# Side-chain replacements in a minibinder against a DUF4280 protein

Exposed strand edges pose a double chemical problem: a binder must satisfy their backbone hydrogen bonds while fitting its side chains to the nonpolar and charged groups alongside. The target here, a DUF4280 domain-containing protein from Actinomycetes, presented such a site to a 65-residue minibinder. All structures and changes in binding were computed from modelled interfaces, and none was measured.

Target sequence: MSMNLLHVNATVTCPHGGQATVSPGQNRVAVSSQLVAVQSDIYTISGCPFTVGSKPQPCLTIRWVRPSVSIKVNGVPALLEDSVGLCLSAEQIPQGPPRIVTVQRRAGGR

Starting binder: DDEVELDVPDVDDVTVTVIDADGNTTTVTKRVDDNGIVKVTVKPGTKVTLKAGDDIFDLQFLPPN

Backbone model:
């Protein structure tokens, strides 16, 4: 099992290129000097260009439906590279999974 | 105190390395229980490395406000 913990500054996008930012749901545990991302965090997506026909329907939030099964911090499941979620519109319509693009593993390099 | 729980049913034990606020390092091995669970209670301001098989978790537990 080869998994990295997500932290609040990891790159997460919707399938349409919108960028997620996080309001942390815990402030006790960090990885790489950044708070560990957990299922209770609030992820908000900006810049999604998705449309249905000609009507804009951007992804706005992420609901994490399968967080990590291997690690909890203070009783809350952490998020990992293999976490599964749904990017949702303002109407709470699922519009595809979030993409967890890169979690840094190496000092000094990308 | 804070707690980390690992659910690692395919692993026999977890190596826990704790670096306290003074920089002292302690390493212990915890056996994975019959349910595949290891729980680690950690004091604030501590760094902890958990090694479960090939997975390594390097955690920092922040001091209280």
């Amino acid at each position: 099992m080869s998994m990295n913990l997500l932290h609040v500054n990891a790159t997460v996008t919707c399938p349409h290129g919108g960028q997620a930012t996080v309001s942390p749901g815990q402030n006790r545990v960090a990885v790489s000097s950044q708070l560990v991302a957990v299922q209770s965090d609030i992820y908000t997506i900006s810049g999604c260009p998705f449309t249905v026909g000609s009507k804009p329907q951007p992804c706005l939030t992420i609901r994490w439906v399968r967080p990590s099964v291997s690690i909890k911090v203070n009783g809350v499941p952490a998020l990992l590279e293999d976490s599964v979620g749904l990017c949702l519109s303002a109407e709470q319509i699922p519009q595809g999974p979030p993409r967890i693009v890169t979690v840094q593993r190496r000092a000094g390099g990308r | 105190d804070d707690e980390v729980e690992l659910d690692v049913p395919d692993v026999d034990d977890v190596t826990v390395t704790v670096i306290d606020a003074d920089g002292n390092t302690t390493t212990v091995t915890k056996r994975v229980d019959d349910n595949g669970i290891v729980k680690v209670t950690v004091k604030p301001g501590t760094k902890v490395t958990l090694k479960a098989g090939d997975d390594i978790f390097d955690l920092q537990f922040l001091p209280p406000n």

The binder's first strand paired with target Ser70, Lys72 and Asn74, while its sixth strand and the following loop paired with target Ala30 and Arg28. Nonpolar binder side chains rested on target Leu5, Val29 and Ile71. Every replacement was made in the binder, and each mutant was compared with its parent, the best design up to that point.

## 1. Leu6Ile and Asp58Glu

Leu6, in the first strand, lay against target Ile71, and Asp58, in the sixth, grazed target Ala30 and Val31. With Leu6Ile and Asp58Glu, predicted affinity fell sharply, and no reliable binding pose emerged. Both replacements conserved chemical character, so shape may have mattered, through either isoleucine's branch near the backbone or glutamate's extra length.

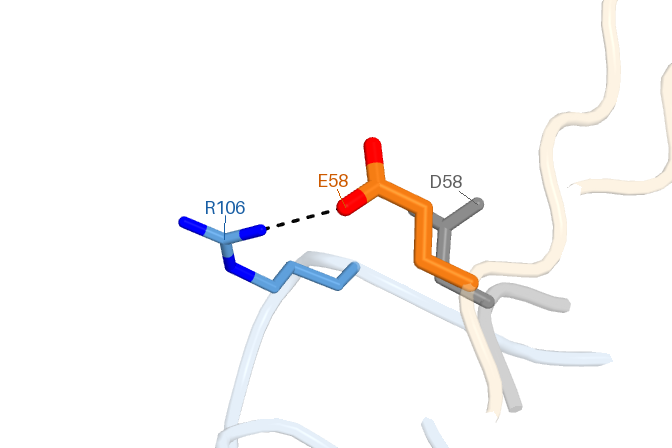
Asp58Glu is shown near target Arg106, with the old side chain gray, the new one orange and the target blue. Dashes in these pictures mark polar contacts in a single prediction; the text counts only contacts that most of the models share.

## 2. Phe61Tyr and Pro63Tyr

Tyrosine replaced both Phe61, a sixth-strand residue resting on target Val29, and Pro63, a loop residue whose backbone hydrogen-bonded to target Arg28. The fall in predicted affinity was large, and the binder could not be placed with confidence. A hydroxyl may have been costly beside nonpolar target Val29, or the loop may have needed proline's rigidity.

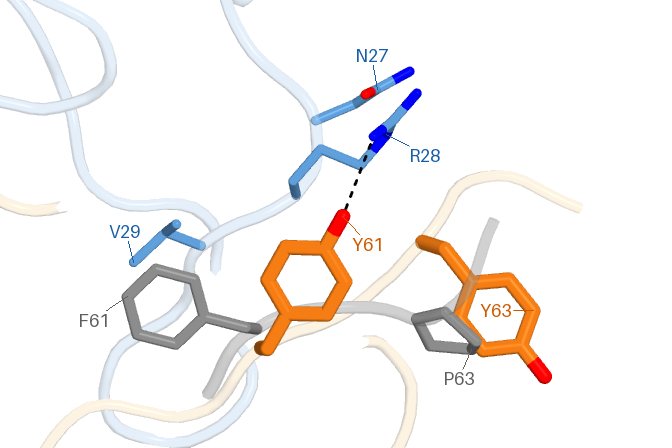
Phe61Tyr and Pro63Tyr are shown with target Asn27, Arg28 and Val29.

## 3. Val48Ala, Phe57Tyr and Pro64Asn

Val48, in the fifth strand, had no lasting contact with the target. Phe57, in the sixth, lay on target Leu5 and Ile71, and Pro64, in the terminal loop, brushed target Arg28. Predicted affinity rose, and this mutant became the parent.

Asn64 now hydrogen-bonded to target Arg28, Tyr57 kept the ring's packing, and Ala48 stayed out of contact. An amide oxygen suits arginine's donor groups, making the new bond a plausible cause, although no replacement was tested alone.

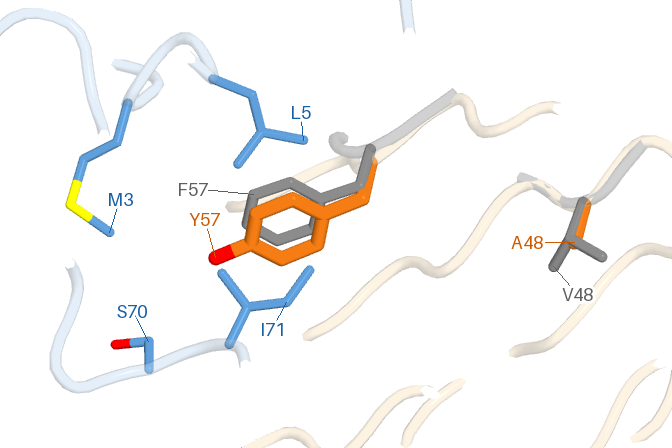
Phe57Tyr and Val48Ala are shown with target Met3, Leu5, Ser70 and Ile71.

## 4. Tyr57Phe, Asp58Lys and Gln60Val

These replacements all lay in the sixth strand, where Tyr57 covered target Leu5 and Ile71 and Asp58 skimmed target Ala30 and Val31. Gln60 paired with and leaned on target Ala30, and also hydrogen-bonded to the backbone of target Ser33. Predicted affinity fell.

Val60 retained only the backbone pairing, while Phe57 and Lys58 touched what their predecessors had. Valine's short, nonpolar side chain may explain the loss, though the charge reversal or missing hydroxyl could have contributed.

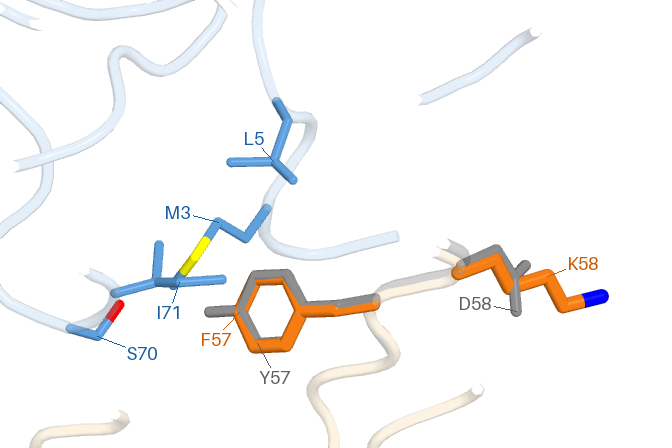
Tyr57Phe and Asp58Lys appear with target Met3, Leu5, Ser70 and Ile71.

## 5. Asp2Gln, Phe61Trp and Leu62Phe

Asp2, in the first strand, formed a salt bridge with target Arg28 and a hydrogen bond with target Asn74. Phe61 touched target Val29, and loop residue Leu62 held target Arg28 through packing and backbone bonds. Replacing them brought a steep fall in predicted affinity and left no dependable pose. Neutral glutamine cannot form a salt bridge, and the larger rings may have crowded the interface.

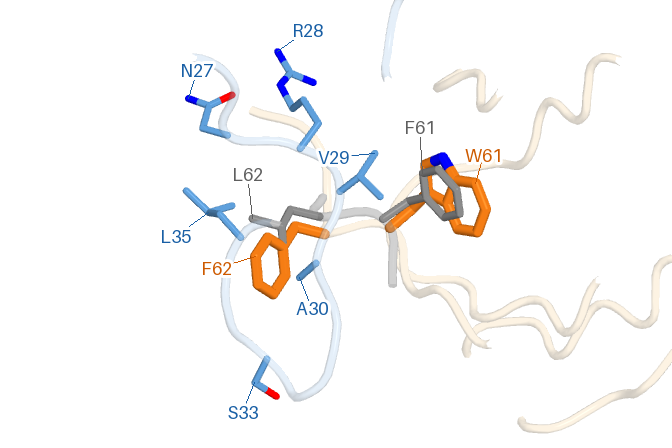
Leu62Phe and Phe61Trp are shown near target Arg28, Val29, Ala30 and Leu35.

## 6. Tyr57Pro, Asp58Arg and Leu59Ala

Along the parent's sixth strand, Tyr57 met target Leu5 and Ile71, Asp58 lightly touched target Ala30 and Val31, and Leu59 sat against target Val29. Predicted affinity fell far in the mutant, whose position on the target was uncertain. Proline lacks a backbone NH and may have distorted the strand, while losing both a ring and a leucine probably removed useful nonpolar surface.

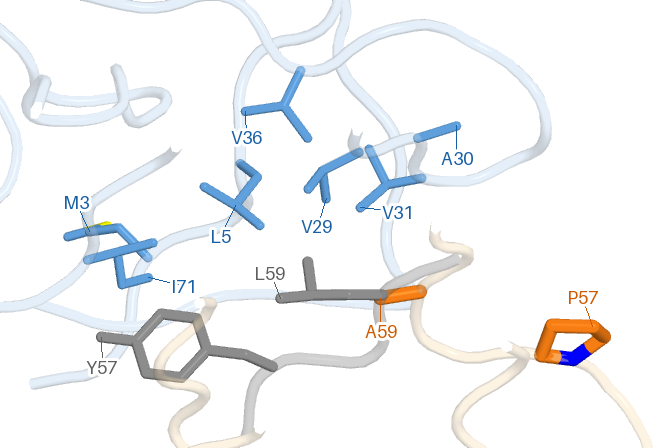
Leu59Ala and Tyr57Pro appear with target Leu5, Val29, Val36 and Ile71.

## 7. Glu3Ala, Leu6Ala and Leu59Phe

Glu3, in the first strand, bonded through its backbone to target Asn74, while Leu6 contacted target Ile71 and Leu59 contacted target Val29. For this combination, predicted affinity fell markedly.

Ala3 kept the backbone bonds, and Phe59 reached target Leu5 and Val36 as well as Val29. However, Ala6 only grazed target Ser70 and Ile71, binder Val4 left target Ile71, and binder Asp2 stopped packing against target Asn74. Wider contact by the ring apparently did not offset a loosened first strand, and may have helped loosen it.

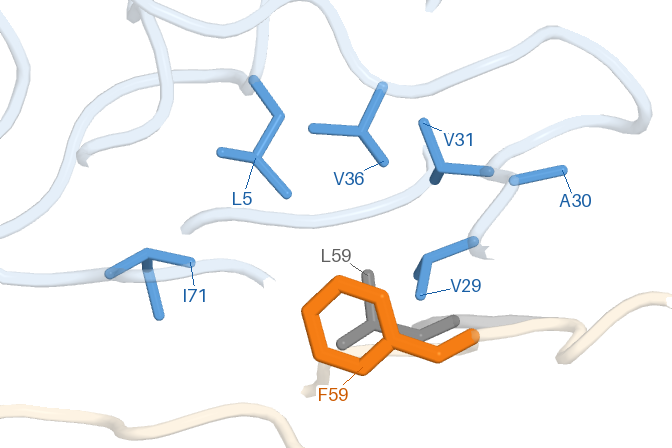
Leu59Phe is shown among target Leu5, Val29, Val31, Val36 and Ile71.

## 8. Val42Gln and Gln60Glu

Val42, in the fourth strand, made no persistent target contact, whereas Gln60 engaged target Ala30 and the backbone of target Ser33. A rise in predicted affinity followed, and both replacements were carried forward.

Glu60 preserved glutamine's contacts, Gln42 remained off the interface, and binder Leu62 gained packing against target Ala30. Glutamate has glutamine's reach, and its charge may have suited nearby target Arg106. No salt bridge appeared between them, however, and an indirect effect of Gln42 remained possible.

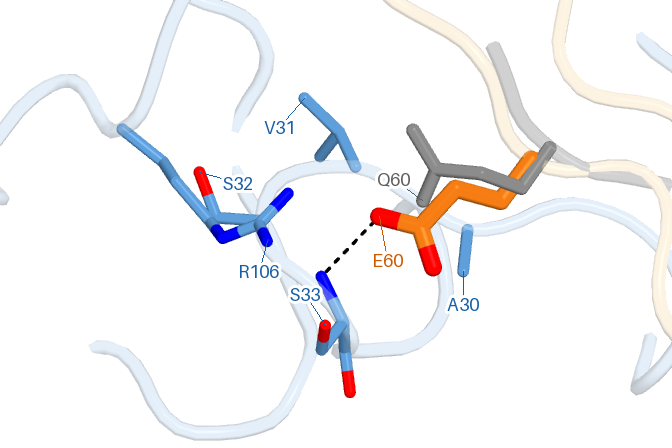
Gln60Glu is shown with target Ala30, Ser32, Ser33 and Arg106.

## 9. Asp2Arg, Leu62His and Asn64Lys

The replaced residues converged on target Arg28: Asp2 by a salt bridge, Leu62 by backbone bonds and packing, and Asn64 by a hydrogen bond. Predicted affinity fell steeply, with no trustworthy model of the complex. Repulsion was a likely cause, since positive side chains had replaced partners of a positive target residue.

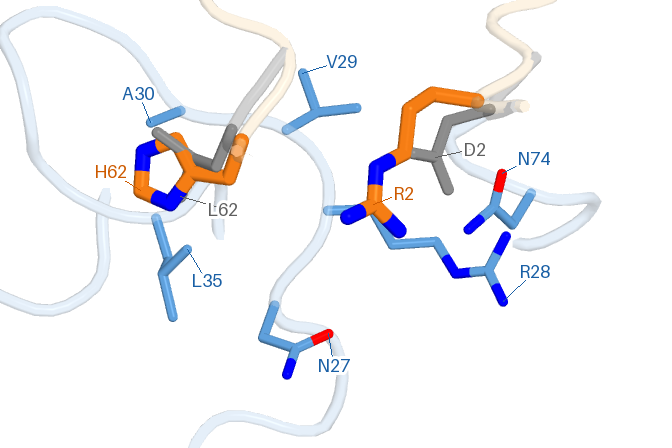
Leu62His and Asp2Arg appear with target Arg28, Ala30, Leu35 and Asn74.

## 10. Ile19Thr and Lys43Pro

Neither Ile19, in the second strand, nor Lys43, in a loop, touched the target consistently. Predicted affinity held roughly level, and the parent was retained. Thr19 and Pro43 also stayed out of contact, which probably explained the tolerance. Binder Val4 gained packing against target Val29 without evident benefit.

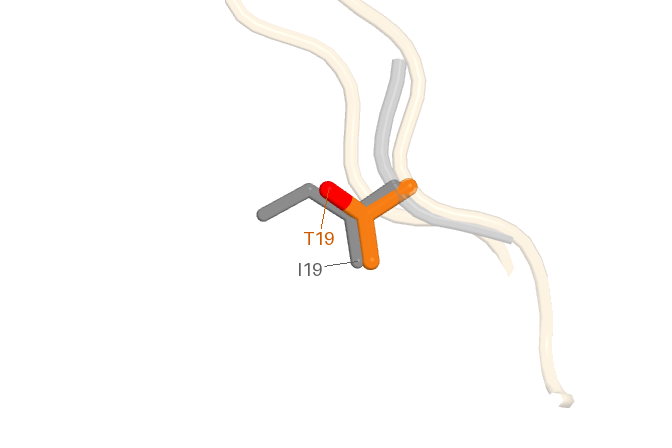
Ile19Thr is shown with no target residue near enough to be drawn.

## 11. Val4Gln and Ile56Glu

Val4, in the first strand, rested on target Ile71, and Ile56, in the sixth, just reached target Arg110. The result was a large fall in predicted affinity and an unresolved pose. Glutamine may have paid a desolvation cost against the nonpolar patch, and both strands lost a branched residue of the kind that favors an extended backbone.

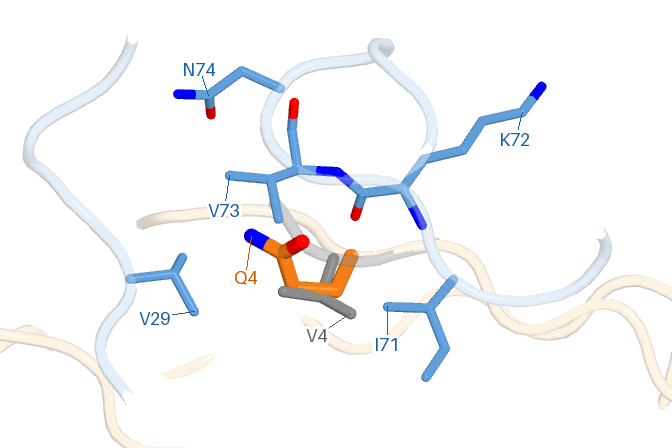
Val4Gln is shown beside target Val29, Ile71 and Val73.

## 12. Val4Thr and Leu62Met

Val4 contacted target Ile71, while Leu62 bonded to target Arg28 through its backbone and lay across target Arg28 and Ala30. Relative to the parent, predicted affinity fell.

Thr4 still touched target Ile71, and Met62 kept its hold on target Arg28 but lost target Ala30. Flexible methionine may have fitted less snugly, or threonine's hydroxyl may have been ill suited to nonpolar surroundings.

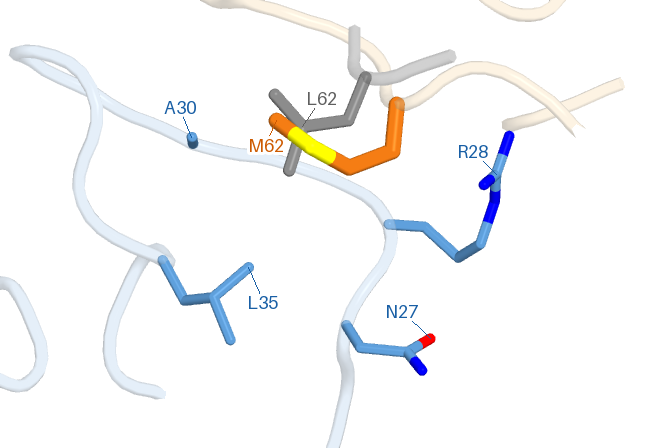
Leu62Met appears with target Asn27, Arg28, Ala30 and Leu35.

## 13. Glu5Phe, Leu6Ile and Leu62Ile

Glu5, in the first strand, paired with and lay against target Lys72. Leu6 touched target Ile71, and Leu62 covered target Arg28 and Ala30. Predicted affinity fell heavily, and no pose was well supported. Leu6Ile had also been part of mutant 1, hinting that leucine's shape mattered there, but removing an acid beside target Lys72 or reshaping Leu62 could also have been responsible.

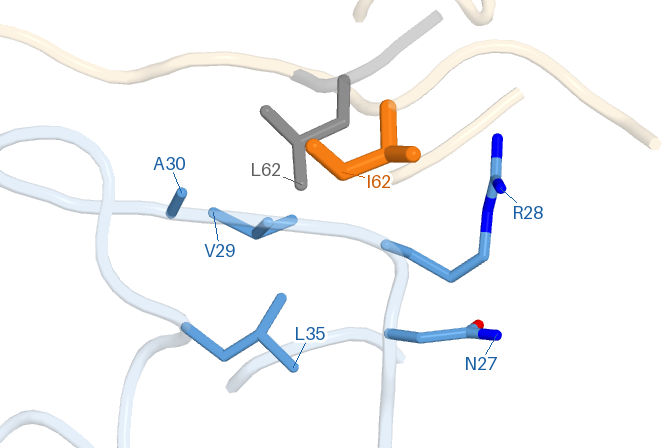
Leu62Ile is shown with target Arg28, Val29, Ala30 and Leu35.

## 14. Asp1Ser, Thr29Ile and Ile37Lys

Binder residues Asp1 at the N-terminus, Thr29 in the third strand and Ile37 in the fourth all lacked stable target contacts. Predicted affinity rose when they were replaced, making this mutant the parent.

The new side chains also stayed off the interface. Elsewhere, binder Val4 gained contact with target Val29, and binder Asp55 met target Gly109 and formed a salt bridge with target Arg110, while binder Glu5 lost its packing against target Lys72. The effect seemed indirect, and the contacts did not reveal which replacement produced it.

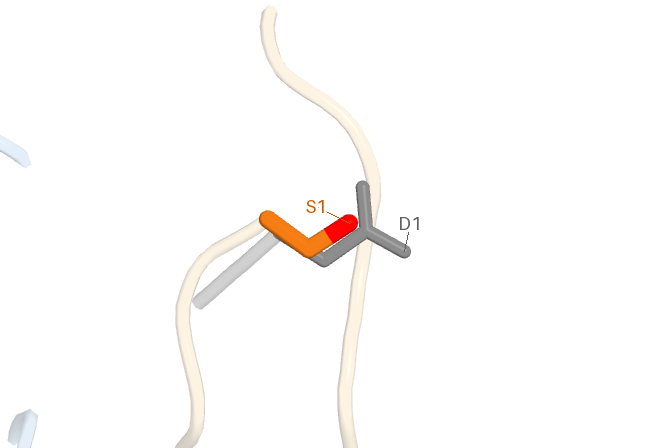
Asp1Ser is shown without target residues, none being close enough to draw.

## 15. Glu3Val, Glu60Lys and Phe61Gln

Glu3 paired with target Asn74, Glu60 engaged target Ala30 and Ser33, and Phe61 lay on target Val29. Predicted affinity fell far below the parent's.

The binder shifted, so that Lys60 paired with target Arg28 and lay against target Arg28 and Leu35. Gln61 lost steady contact, Val3 merely brushed target Asn74, and binder Asp2 lost its hydrogen bond to that residue. Binder Val4 also left target Val29 and Ile71. Losing the aromatic anchor or reversing the neighboring charge may have let the strand slip out of register.

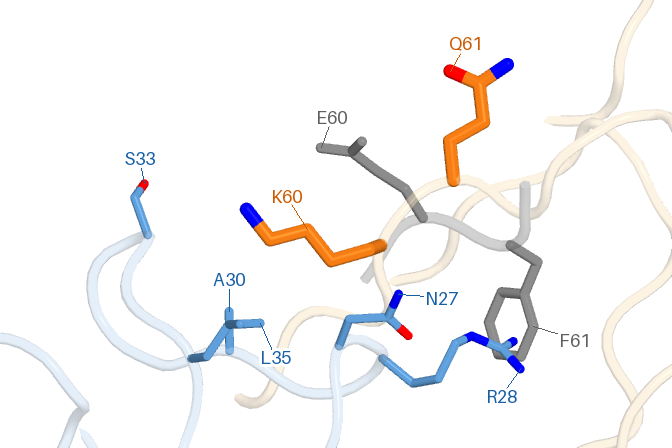
Glu60Lys and Phe61Gln are shown with target Arg28, Ala30, Ser33 and Leu35, with the old binder overlaid on the new pose.

## 16. Glu3Asp, Leu6Val and Leu62Ile

In the parent, Glu3 bonded to target Asn74, Leu6 pressed on target Ile71, and Leu62 spanned target Arg28 and Ala30. With these replacements, predicted affinity fell sharply.

Asp3 formed a salt bridge with target Arg28, but binder Asp2 lost its own, along with its hydrogen bond to target Asn74. Val6 only skimmed target Ser70, and Ile62 kept its packing but lost part of its backbone bonding to target Arg28. The salt bridge had thus merely moved, and valine, like alanine earlier, was probably too short to reach target Ile71.

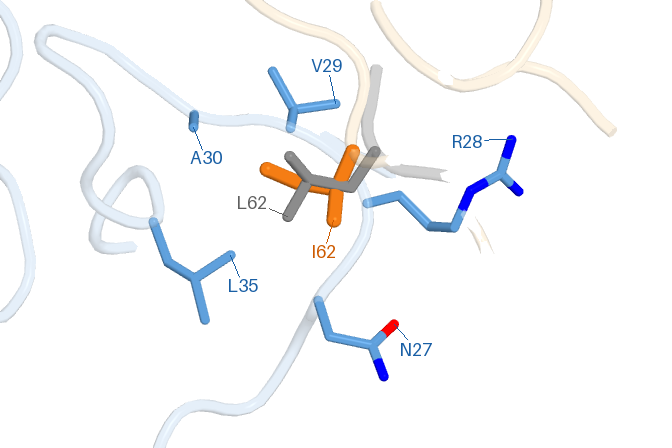
Leu62Ile appears beside target Asn27, Arg28, Ala30 and Leu35.

## The best design

Mutant 14 was the best overall, with predicted affinity far above that of the starting binder. It carried Asp1Ser, Thr29Ile, Ile37Lys, Val42Gln, Val48Ala, Phe57Tyr, Gln60Glu and Pro64Asn.

Final binder: SDEVELDVPDVDDVTVTVIDADGNTTTVIKRVDDNGKVKVTQKPGTKATLKAGDDIYDLEFLPNN

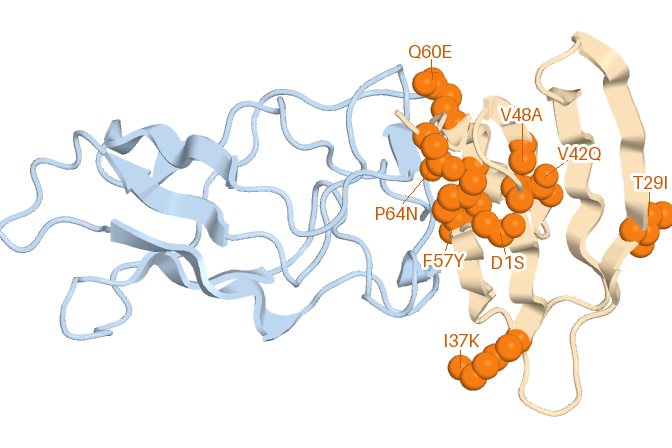
The final complex is shown with the target pale blue, the binder pale orange and the side chains that differ from the start as orange spheres.

Its interface was modelled with confidence and extended along the target's C-terminal tail. Binder Ile56 paired with target Gly108, binder Tyr57 lay against target Ala107 through Gly109, and binder Asp58 formed a backbone bond and a salt bridge with target Arg106.

## What this target wants from a binder

The predictions favored preserving the backbone pairing of the binder's first and sixth strands, with closely fitted hydrophobic side chains over target Leu5, Val29 and Ile71. On the binder, these were Val4, Leu6, an aromatic ring at position 57, Leu59 and Phe61. Around target Arg28, the favored binder residues were acidic Asp2, Leu62 for packing, Pro63 in the loop and Asn64 as a hydrogen-bond acceptor. Acids at binder positions 55 and 58 complemented the target's basic tail, and a long polar side chain at binder position 60 reached target Ser33.

The predictions disfavored mutants that placed positive charge near the target's arginines, shortened or rebranched binder Leu6, replaced binder Leu62, or added polarity at binder positions 4 and 61. Because replacements always came in groups, these preferences remained inferences. Predicted gains came from mutants that kept the central packing while changing polar groups at its rim or residues outside the interface.